A tyrosine stands on a helix of the Death-on-curing protein from Bacillales, with nonpolar side chains beside it and arginines and lysines nearby. This surface is the target for a 64-residue helical minibinder. The structures and binding effects described here are all computed, and nothing has been measured.

Target sequence: MNYISEQDIVRINAYVIEKYSPGEQKGINSYKELDSARNRPKQSLFGKDAYPTLFTKCATLCHSLIKNHPFYNANKRTALWSLIYMLRINGYKLTASEETVEEMILFIAQRDDKTINLQEHIQFISEWIERHTEKQIRS

Starting binder: MTLVEYDDKAVALLQNPNATAEDAKQLLEEVKASPAYDPDDPDTKDLLMKLDFAIFMLGEREKQ

Backbone model:
Amino acid sequence: MNYISEQDIVRINAYVIEKYSPGEQKGINSYKELDSARNRPKQSLFGKDAYPTLFTKCATLCHSLIKNHPFYNANKRTALWSLIYMLRINGYKLTASEETVEEMILFIAQRDDKTINLQEHIQFISEWIERHTEKQIRS
Amino acid sequence: MTLVEYDDKAVALLQNPNATAEDAKQLLEEVKASPAYDPDDPDTKDLLMKLDFAIFMLGEREKQ
Repeated sequence: MNYISEQDIVRINAYVIEKYSPGEQKGINSYKELDSARNRPKQSLFGKDAYPTLFTKCATLCHSLIKNHPFYNANKRTALWSLIYMLRINGYKLTASEETVEEMILFIAQRDDKTINLQEHIQFISEWIERHTEKQIRS
Repeated sequence: MTLVEYDDKAVALLQNPNATAEDAKQLLEEVKASPAYDPDDPDTKDLLMKLDFAIFMLGEREKQ
């Protein structure tokens, strides 16, 4: 299992701002929230991995980056590109269209975590990621 | 070399702490010289974006 680093998430924030919204302020608004989002995929409960699959790990990372707002700007795009990067370093490619991805990102952003079963929500996101992800085939 | 094999090389550069943006730029030139290169092909465009990303990421990493 290859994990995205905190520094890579910060670099991705810079990249997506440069590419899609130049002029917006780059960088970390809350170091605590970024540290929390980056470490959540590694979380353990009762001596077991809380997020045992690549897809549940990616789901929790993406969810945390969107909801915790660790950056000044581009938290949603940073979450998407971090998800893509984490999948890619584990040999997987996200295949969903940009529109389909945007719908899922808004779905995550608009839900009130206080009124939902969070475990079920993360499982739903992970299943969506798995359905829209393919293993890279080598010739 | 296939487009997937080039992407694997880009990932290896990103994960190599000693790799540089120049390494990713050289890989980009190698892709453009490849028989598989077709700038109108969606898979080629995707690889070019992935190399642009790698060049940026390695460039930022080098600043520290």

At the start, the binder's third helix lays F53 and F56 against that tyrosine, the target's Y15, while its first helix reaches the target's R88, I89 and C-terminal tail. Each round makes substitutions in the running best, initially this starting binder, and is judged against it.

What does F56I+M57E do on the third helix? It is predicted to be very damaging. F56 rests on the target's A14 and Y15, and M57 on its D8, R11 and I12, but the variant has no reliable placement. Losing a ring while bringing a negative charge near the target's D8 could explain this.

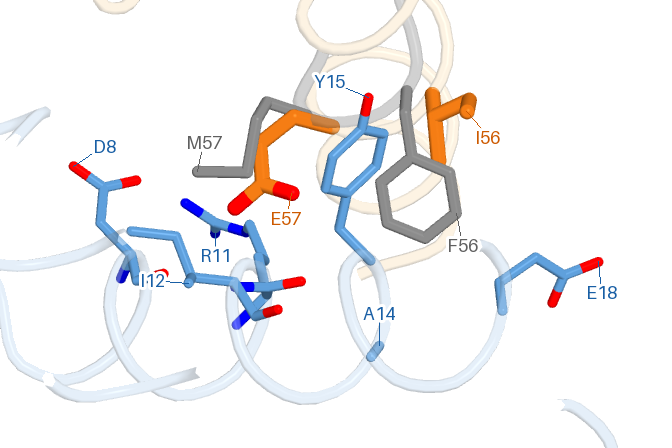
F56I+M57E overlaid on the earlier pose near target D8, R11, I12, A14 and Y15, with old side chains gray, new ones orange and target residues blue. Each close-up shows one of several predicted models, with close polar atoms joined by dashes; the text counts only contacts that most of the models share.

How does F56Y+M57E compare with the starting binder? The modelled interaction gets much weaker, again without a dependable pose. Keeping a ring at 56 is not enough in this pair. Glutamate may be a poor replacement for methionine against the target's I12, though the added hydroxyl could also contribute.

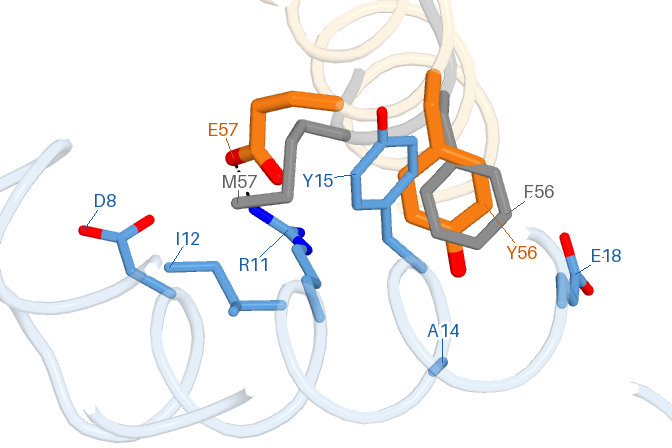
F56Y+M57E with target D8, R11, I12, A14 and Y15.

What comes of D8F+R61K? The pair is computed to be favorable and becomes the running best. Binder D8 gives up its salt bridge to the target's R138, and F8 lies against both Q136 and R138 in the tail. K61 touches the target's R11 as R61 did, while binder D7 loses its hydrogen bond to target Q136. A ring covering those long tail side chains is a plausible source of the gain, but the substitutions are not separated.

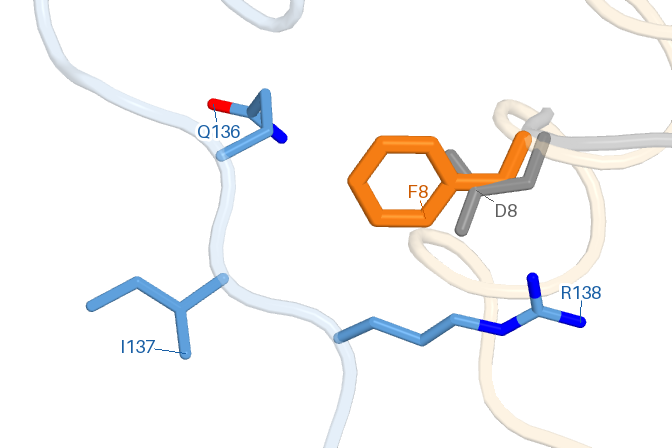
D8F beside target Q136, I137 and R138.

With F8 and K61 carried forward, what about D7Q+F56L? This is predicted to destabilize the complex severely, and no trustworthy pose emerges. Glutamine lacks the charge that pairs D7 with the target's R88. Leucine lacks the flat face that F56 now presents to target A14, Y15 and E18. Either loss could matter.

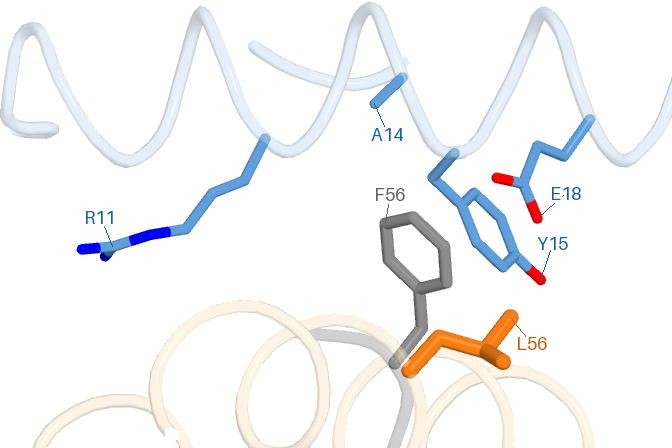
F56L overlaid on the earlier pose near target A14, Y15 and E18.

How does the first helix respond to F8T+Q15Y? The result is computed to be highly unfavorable, and the binder's position becomes uncertain. Threonine is probably too short to cover the target's Q136 and R138 as F8 does. Tyrosine also puts a rigid ring where flexible Q15 meets the target's I89.

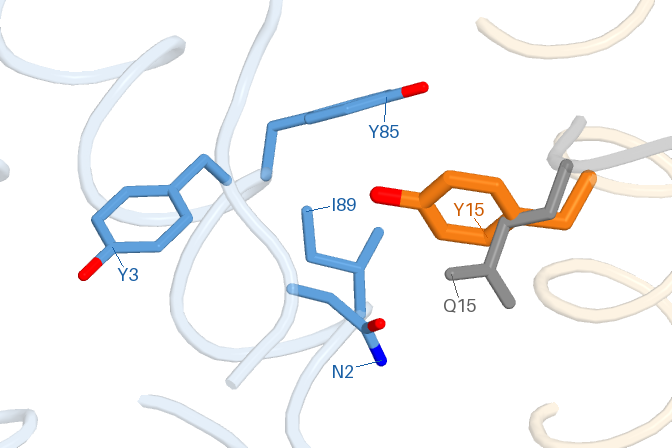
Binder substitution Q15Y near target N2, Y3, Y85 and I89.

What happens with D52M+F53T? The modelled interaction weakens drastically, leaving no convincing pose. F53 sits among the target's I12, Y15, W81 and Y85, a largely aromatic pocket that threonine would probably leave underfilled. Methionine, meanwhile, is a poor substitute for D52 as a hydrogen-bond partner of the target's Y15.

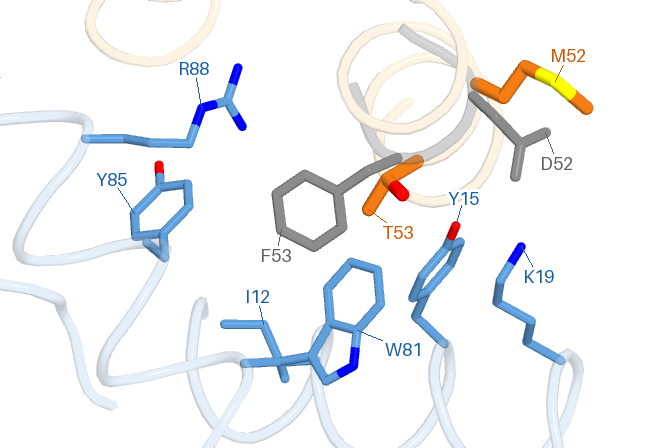
D52M+F53T overlaid on the earlier pose near target I12, Y15, K19, W81 and Y85.

Where does D7E+F56W lead? It is predicted to do heavy damage, and the complex cannot be modelled with confidence. Glutamate retains the charge that D7 offers the target's R88, so suspicion falls more on tryptophan. Its double ring may fit badly where F56 lies along target A14, Y15 and E18.

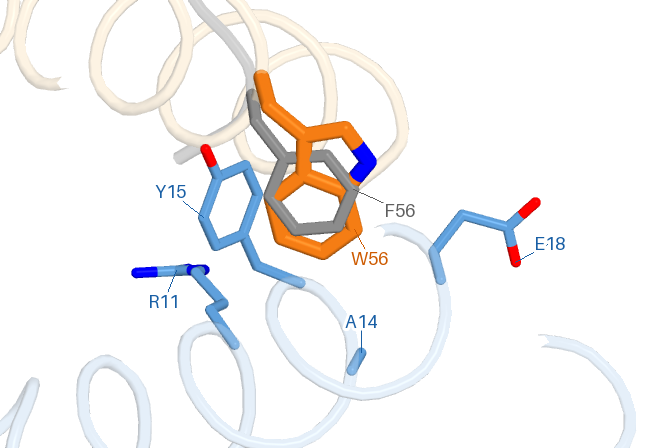
F56W beside target R11, A14, Y15 and E18.

What is the effect of L14I+D52A? The pair is predicted to destabilize the complex greatly, with no settled pose. Isoleucine branches closer to the backbone than L14, which could spoil the fit against the target's Y85. Alanine cannot make the hydrogen bond from D52 to the target's Y15.

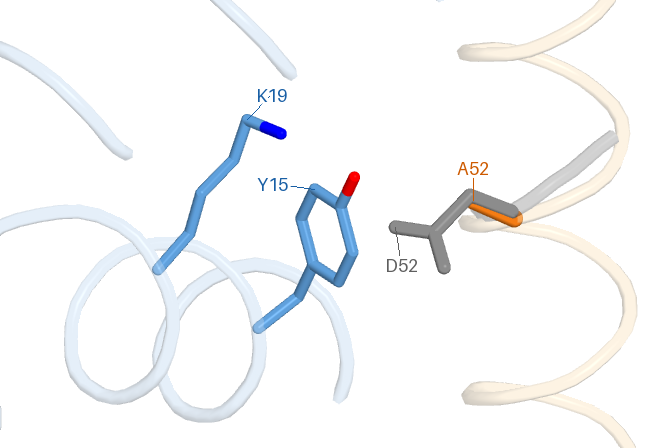
D52A overlaid on the earlier pose near target Y15 and K19.

How does F8W+Q64Y fare? It is computed to be strongly unfavorable. W8 keeps the contacts of F8 with the target's Q136 and R138 and adds I137. At the binder's end, however, Y64 has no lasting partner, whereas Q64 hydrogen-bonds to the target's R11. The salt bridge from binder D43 to target K93 also disappears. These polar losses may outweigh the wider tail contact.

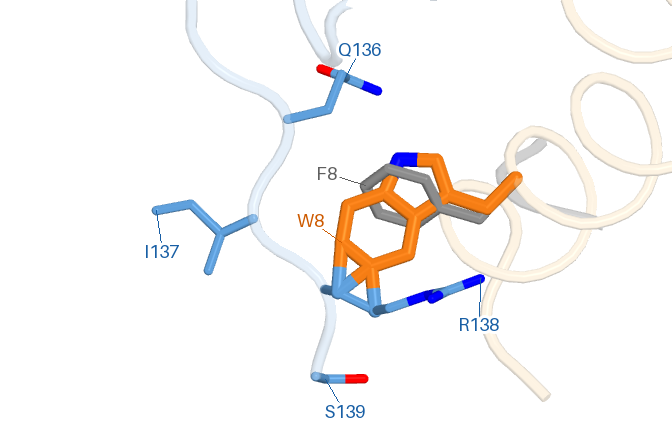
F8W beside target Q136, I137, R138 and S139.

And F8Y+Q64Y? The modelled interaction becomes far weaker. Y8 trades the packing of F8 for a hydrogen bond to the backbone of the target's Q136, and binder D7 regains its own bond to that residue. Y64 again loses the link to target R11. Its presence in both rounds makes Q64Y a suspect, without proving it responsible.

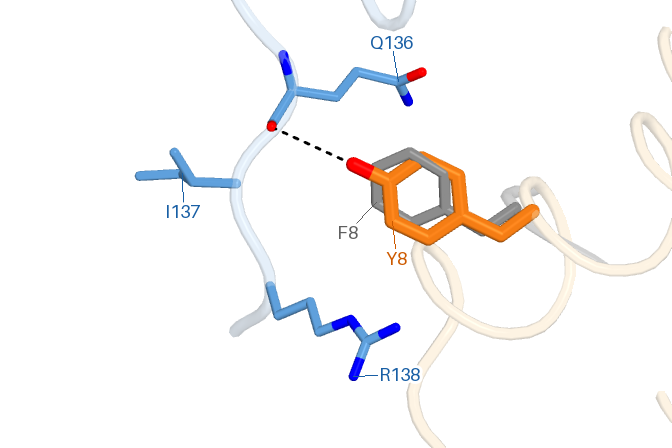
F8Y beside target Q136, I137 and R138.

What does E5N+E60Y bring? The prediction is that it is very damaging. E5 only grazes the target's S139, whereas N5 hydrogen-bonds to its backbone, and Y60 adds target A14 to the contact E60 makes with R11. Yet binder K61 leaves target R11, and binder D43 loses its salt bridge to target K93. Removing acidic side chains near a basic surface may be costly, but the contacts alone do not account for so large a drop.

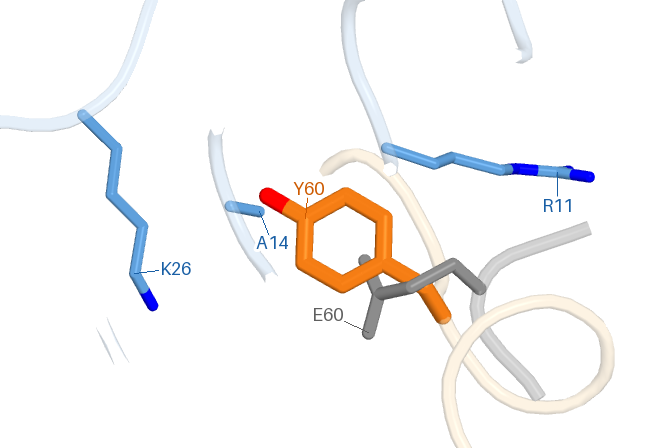
E60Y near target R11, A14 and K26.

What follows from Q15R+M57I? The combination is computed to be very unfavorable and yields no reliable pose. Arginine adds charge where Q15 touches the target's I89. Isoleucine stays nonpolar, but its short, branched shape may not follow the target's D8, R11 and I12 as methionine does.

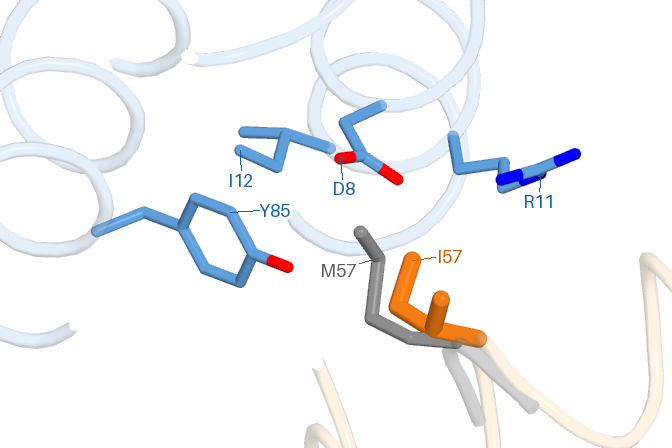
M57I overlaid on the earlier pose near target D8, R11, I12 and Y85.

What if the substitutions are F56N+M57Y? They are predicted to destabilize the complex sharply, leaving its arrangement uncertain. Small, polar asparagine would cover less of the target's A14, Y15 and E18 than F56 does. A ring at 57 apparently does not compensate, and might crowd the target's R11 and I12.

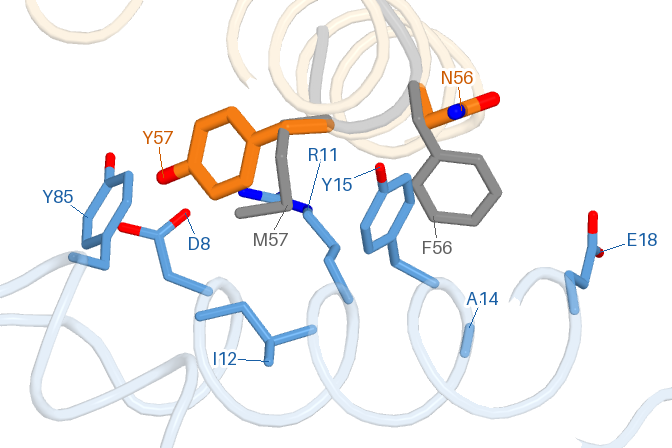
F56N+M57Y overlaid on the earlier pose near target R11, I12, A14, Y15 and E18.

How do the leucines of F8L+D46L perform? The modelled interaction gets much weaker, and no credible pose is found. L8 has no ring to lay on the target's Q136 and R138, and L46 cannot replace the salt bridge from D46 to the target's K93. Nonpolar character alone seems insufficient for this pair of sites.

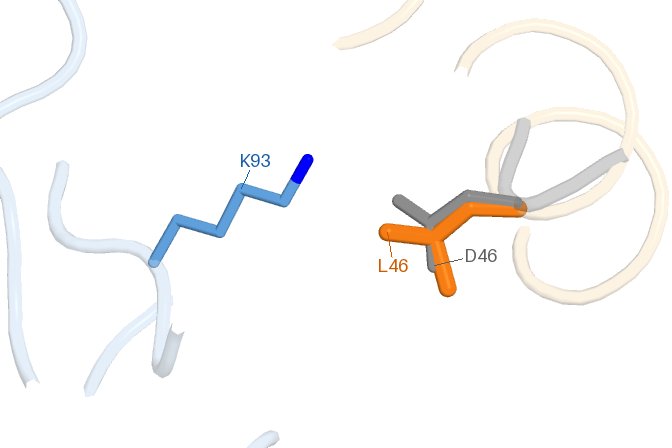
D46L overlaid on the earlier pose near target K93.

What does exchanging acids in E5D+D7E do? It is predicted to be advantageous, and this variant takes over as the running best. Where E5 only brushes the target's S139, the shorter D5 hydrogen-bonds to it, including to its backbone. E7 preserves the salt bridge to the target's R88. Both charges remain, so better placement is a likely explanation, though neither substitution is tested alone.

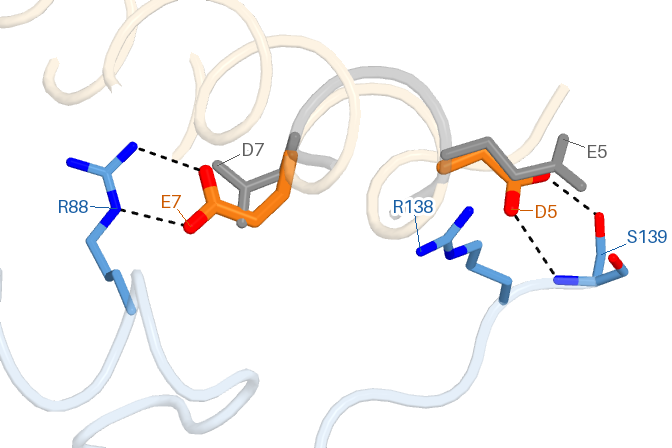
E5D+D7E with target R88, R138 and S139.

With D5 and E7 now included, how does E7Y+M57W turn out? It is predicted to be severely damaging, with no dependable placement. Tyrosine removes the charge paired with the target's R88. Tryptophan may be too bulky for the space M57 occupies against target D8, R11 and I12.

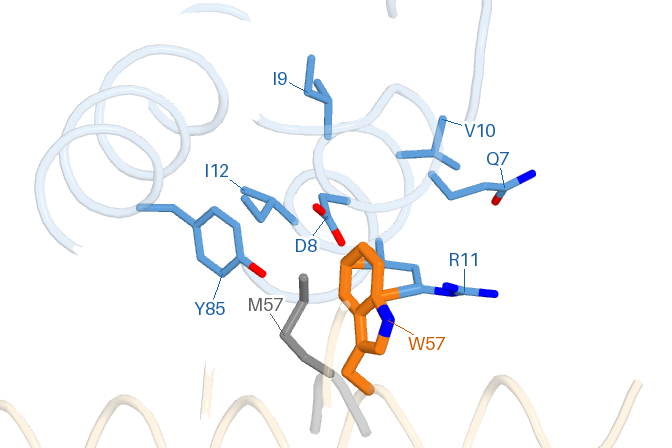
M57W near target D8, R11, I12 and Y85.

What about D5Q+L14F? This pair is computed to be deeply unfavorable, and the pose is left unresolved. Glutamine is longer than D5 and neutral, so it may miss the hydrogen bonds to the target's S139. Phenylalanine needs more room than L14 against the target's Y85.

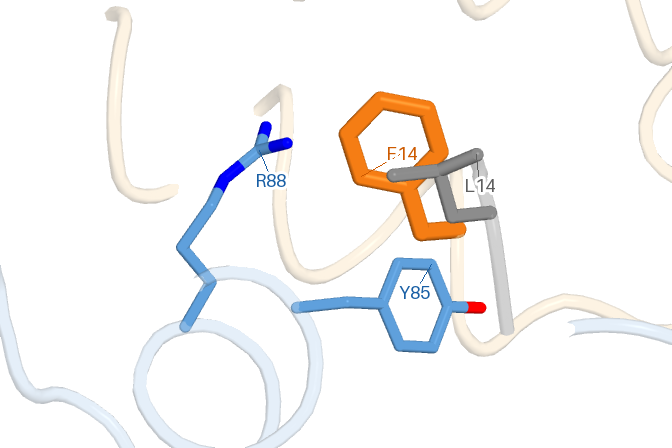
L14F overlaid on the earlier pose near target Y85 and R88.

What results from V11Q+F56V? The modelled interaction becomes far weaker, without a convincing pose. Glutamine puts a polar group where V11 nestles against the target's R88 and I89. Valine offers much less surface than F56 to target A14, Y15 and E18, and is less suited to a helix.

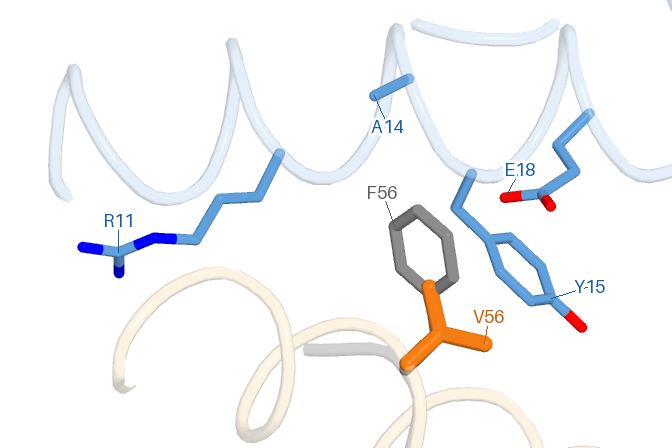
F56V overlaid on the earlier pose near target A14, Y15 and E18.

How does F8W+Q15R behave? It is predicted to be tolerated, with essentially no change, so the running best stands. W8 keeps the contact of F8 with the target's R138, reaches G91, and hydrogen-bonds to the backbone of Q136. R15 keeps the contact of Q15 with target I89 and adds a hydrogen bond to N2. This suggests that Q64Y and M57I were the main liabilities in the earlier pairings, although the binder has changed since then.

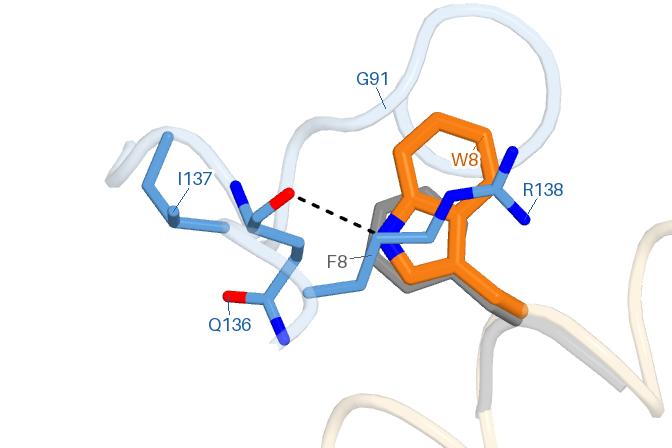
F8W beside target G91, Q136, I137 and R138.

The best design overall carries E5D+D7E+D8F+R61K. Its interface is modelled with confidence, and it is predicted to bind far better than the starting binder.

Final binder: MTLVDYEFKAVALLQNPNATAEDAKQLLEEVKASPAYDPDDPDTKDLLMKLDFAIFMLGEKEKQ

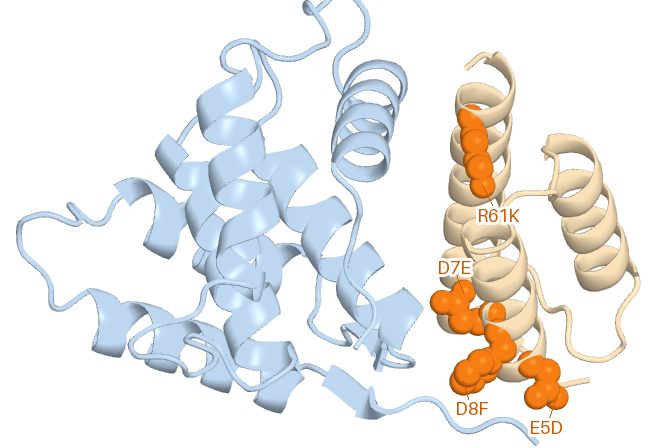
The final complex, with the target pale blue, the binder pale orange and side chains that differ from the start as orange spheres.

Against this target, the predictions favor a closely fitted nonpolar core. Binder F53 fills the pocket of target I12, Y15, W81 and Y85, with F56 along A14, Y15 and E18 and flexible M57 over D8, R11 and I12. Binder V11 and L14 add compact packing against target I89 and Y85. At the target's tail, the models favor an aromatic ring at binder position 8 against R138 and a short acid at 5 beside S139.

Around this core, they favor acids at binder position 7 for target R88 and at 43 and 46 for K93, along with D52 for target Y15 and E60, K61 and Q64 near target R11. Position 15 appears to accept glutamine or arginine. The changes to avoid are shrinking F53, replacing F56 or M57 even with similar residues, and exchanging the polar partners at the rim for nonpolar or aromatic side chains. Because every round changes a pair, these preferences for individual positions remain inferences.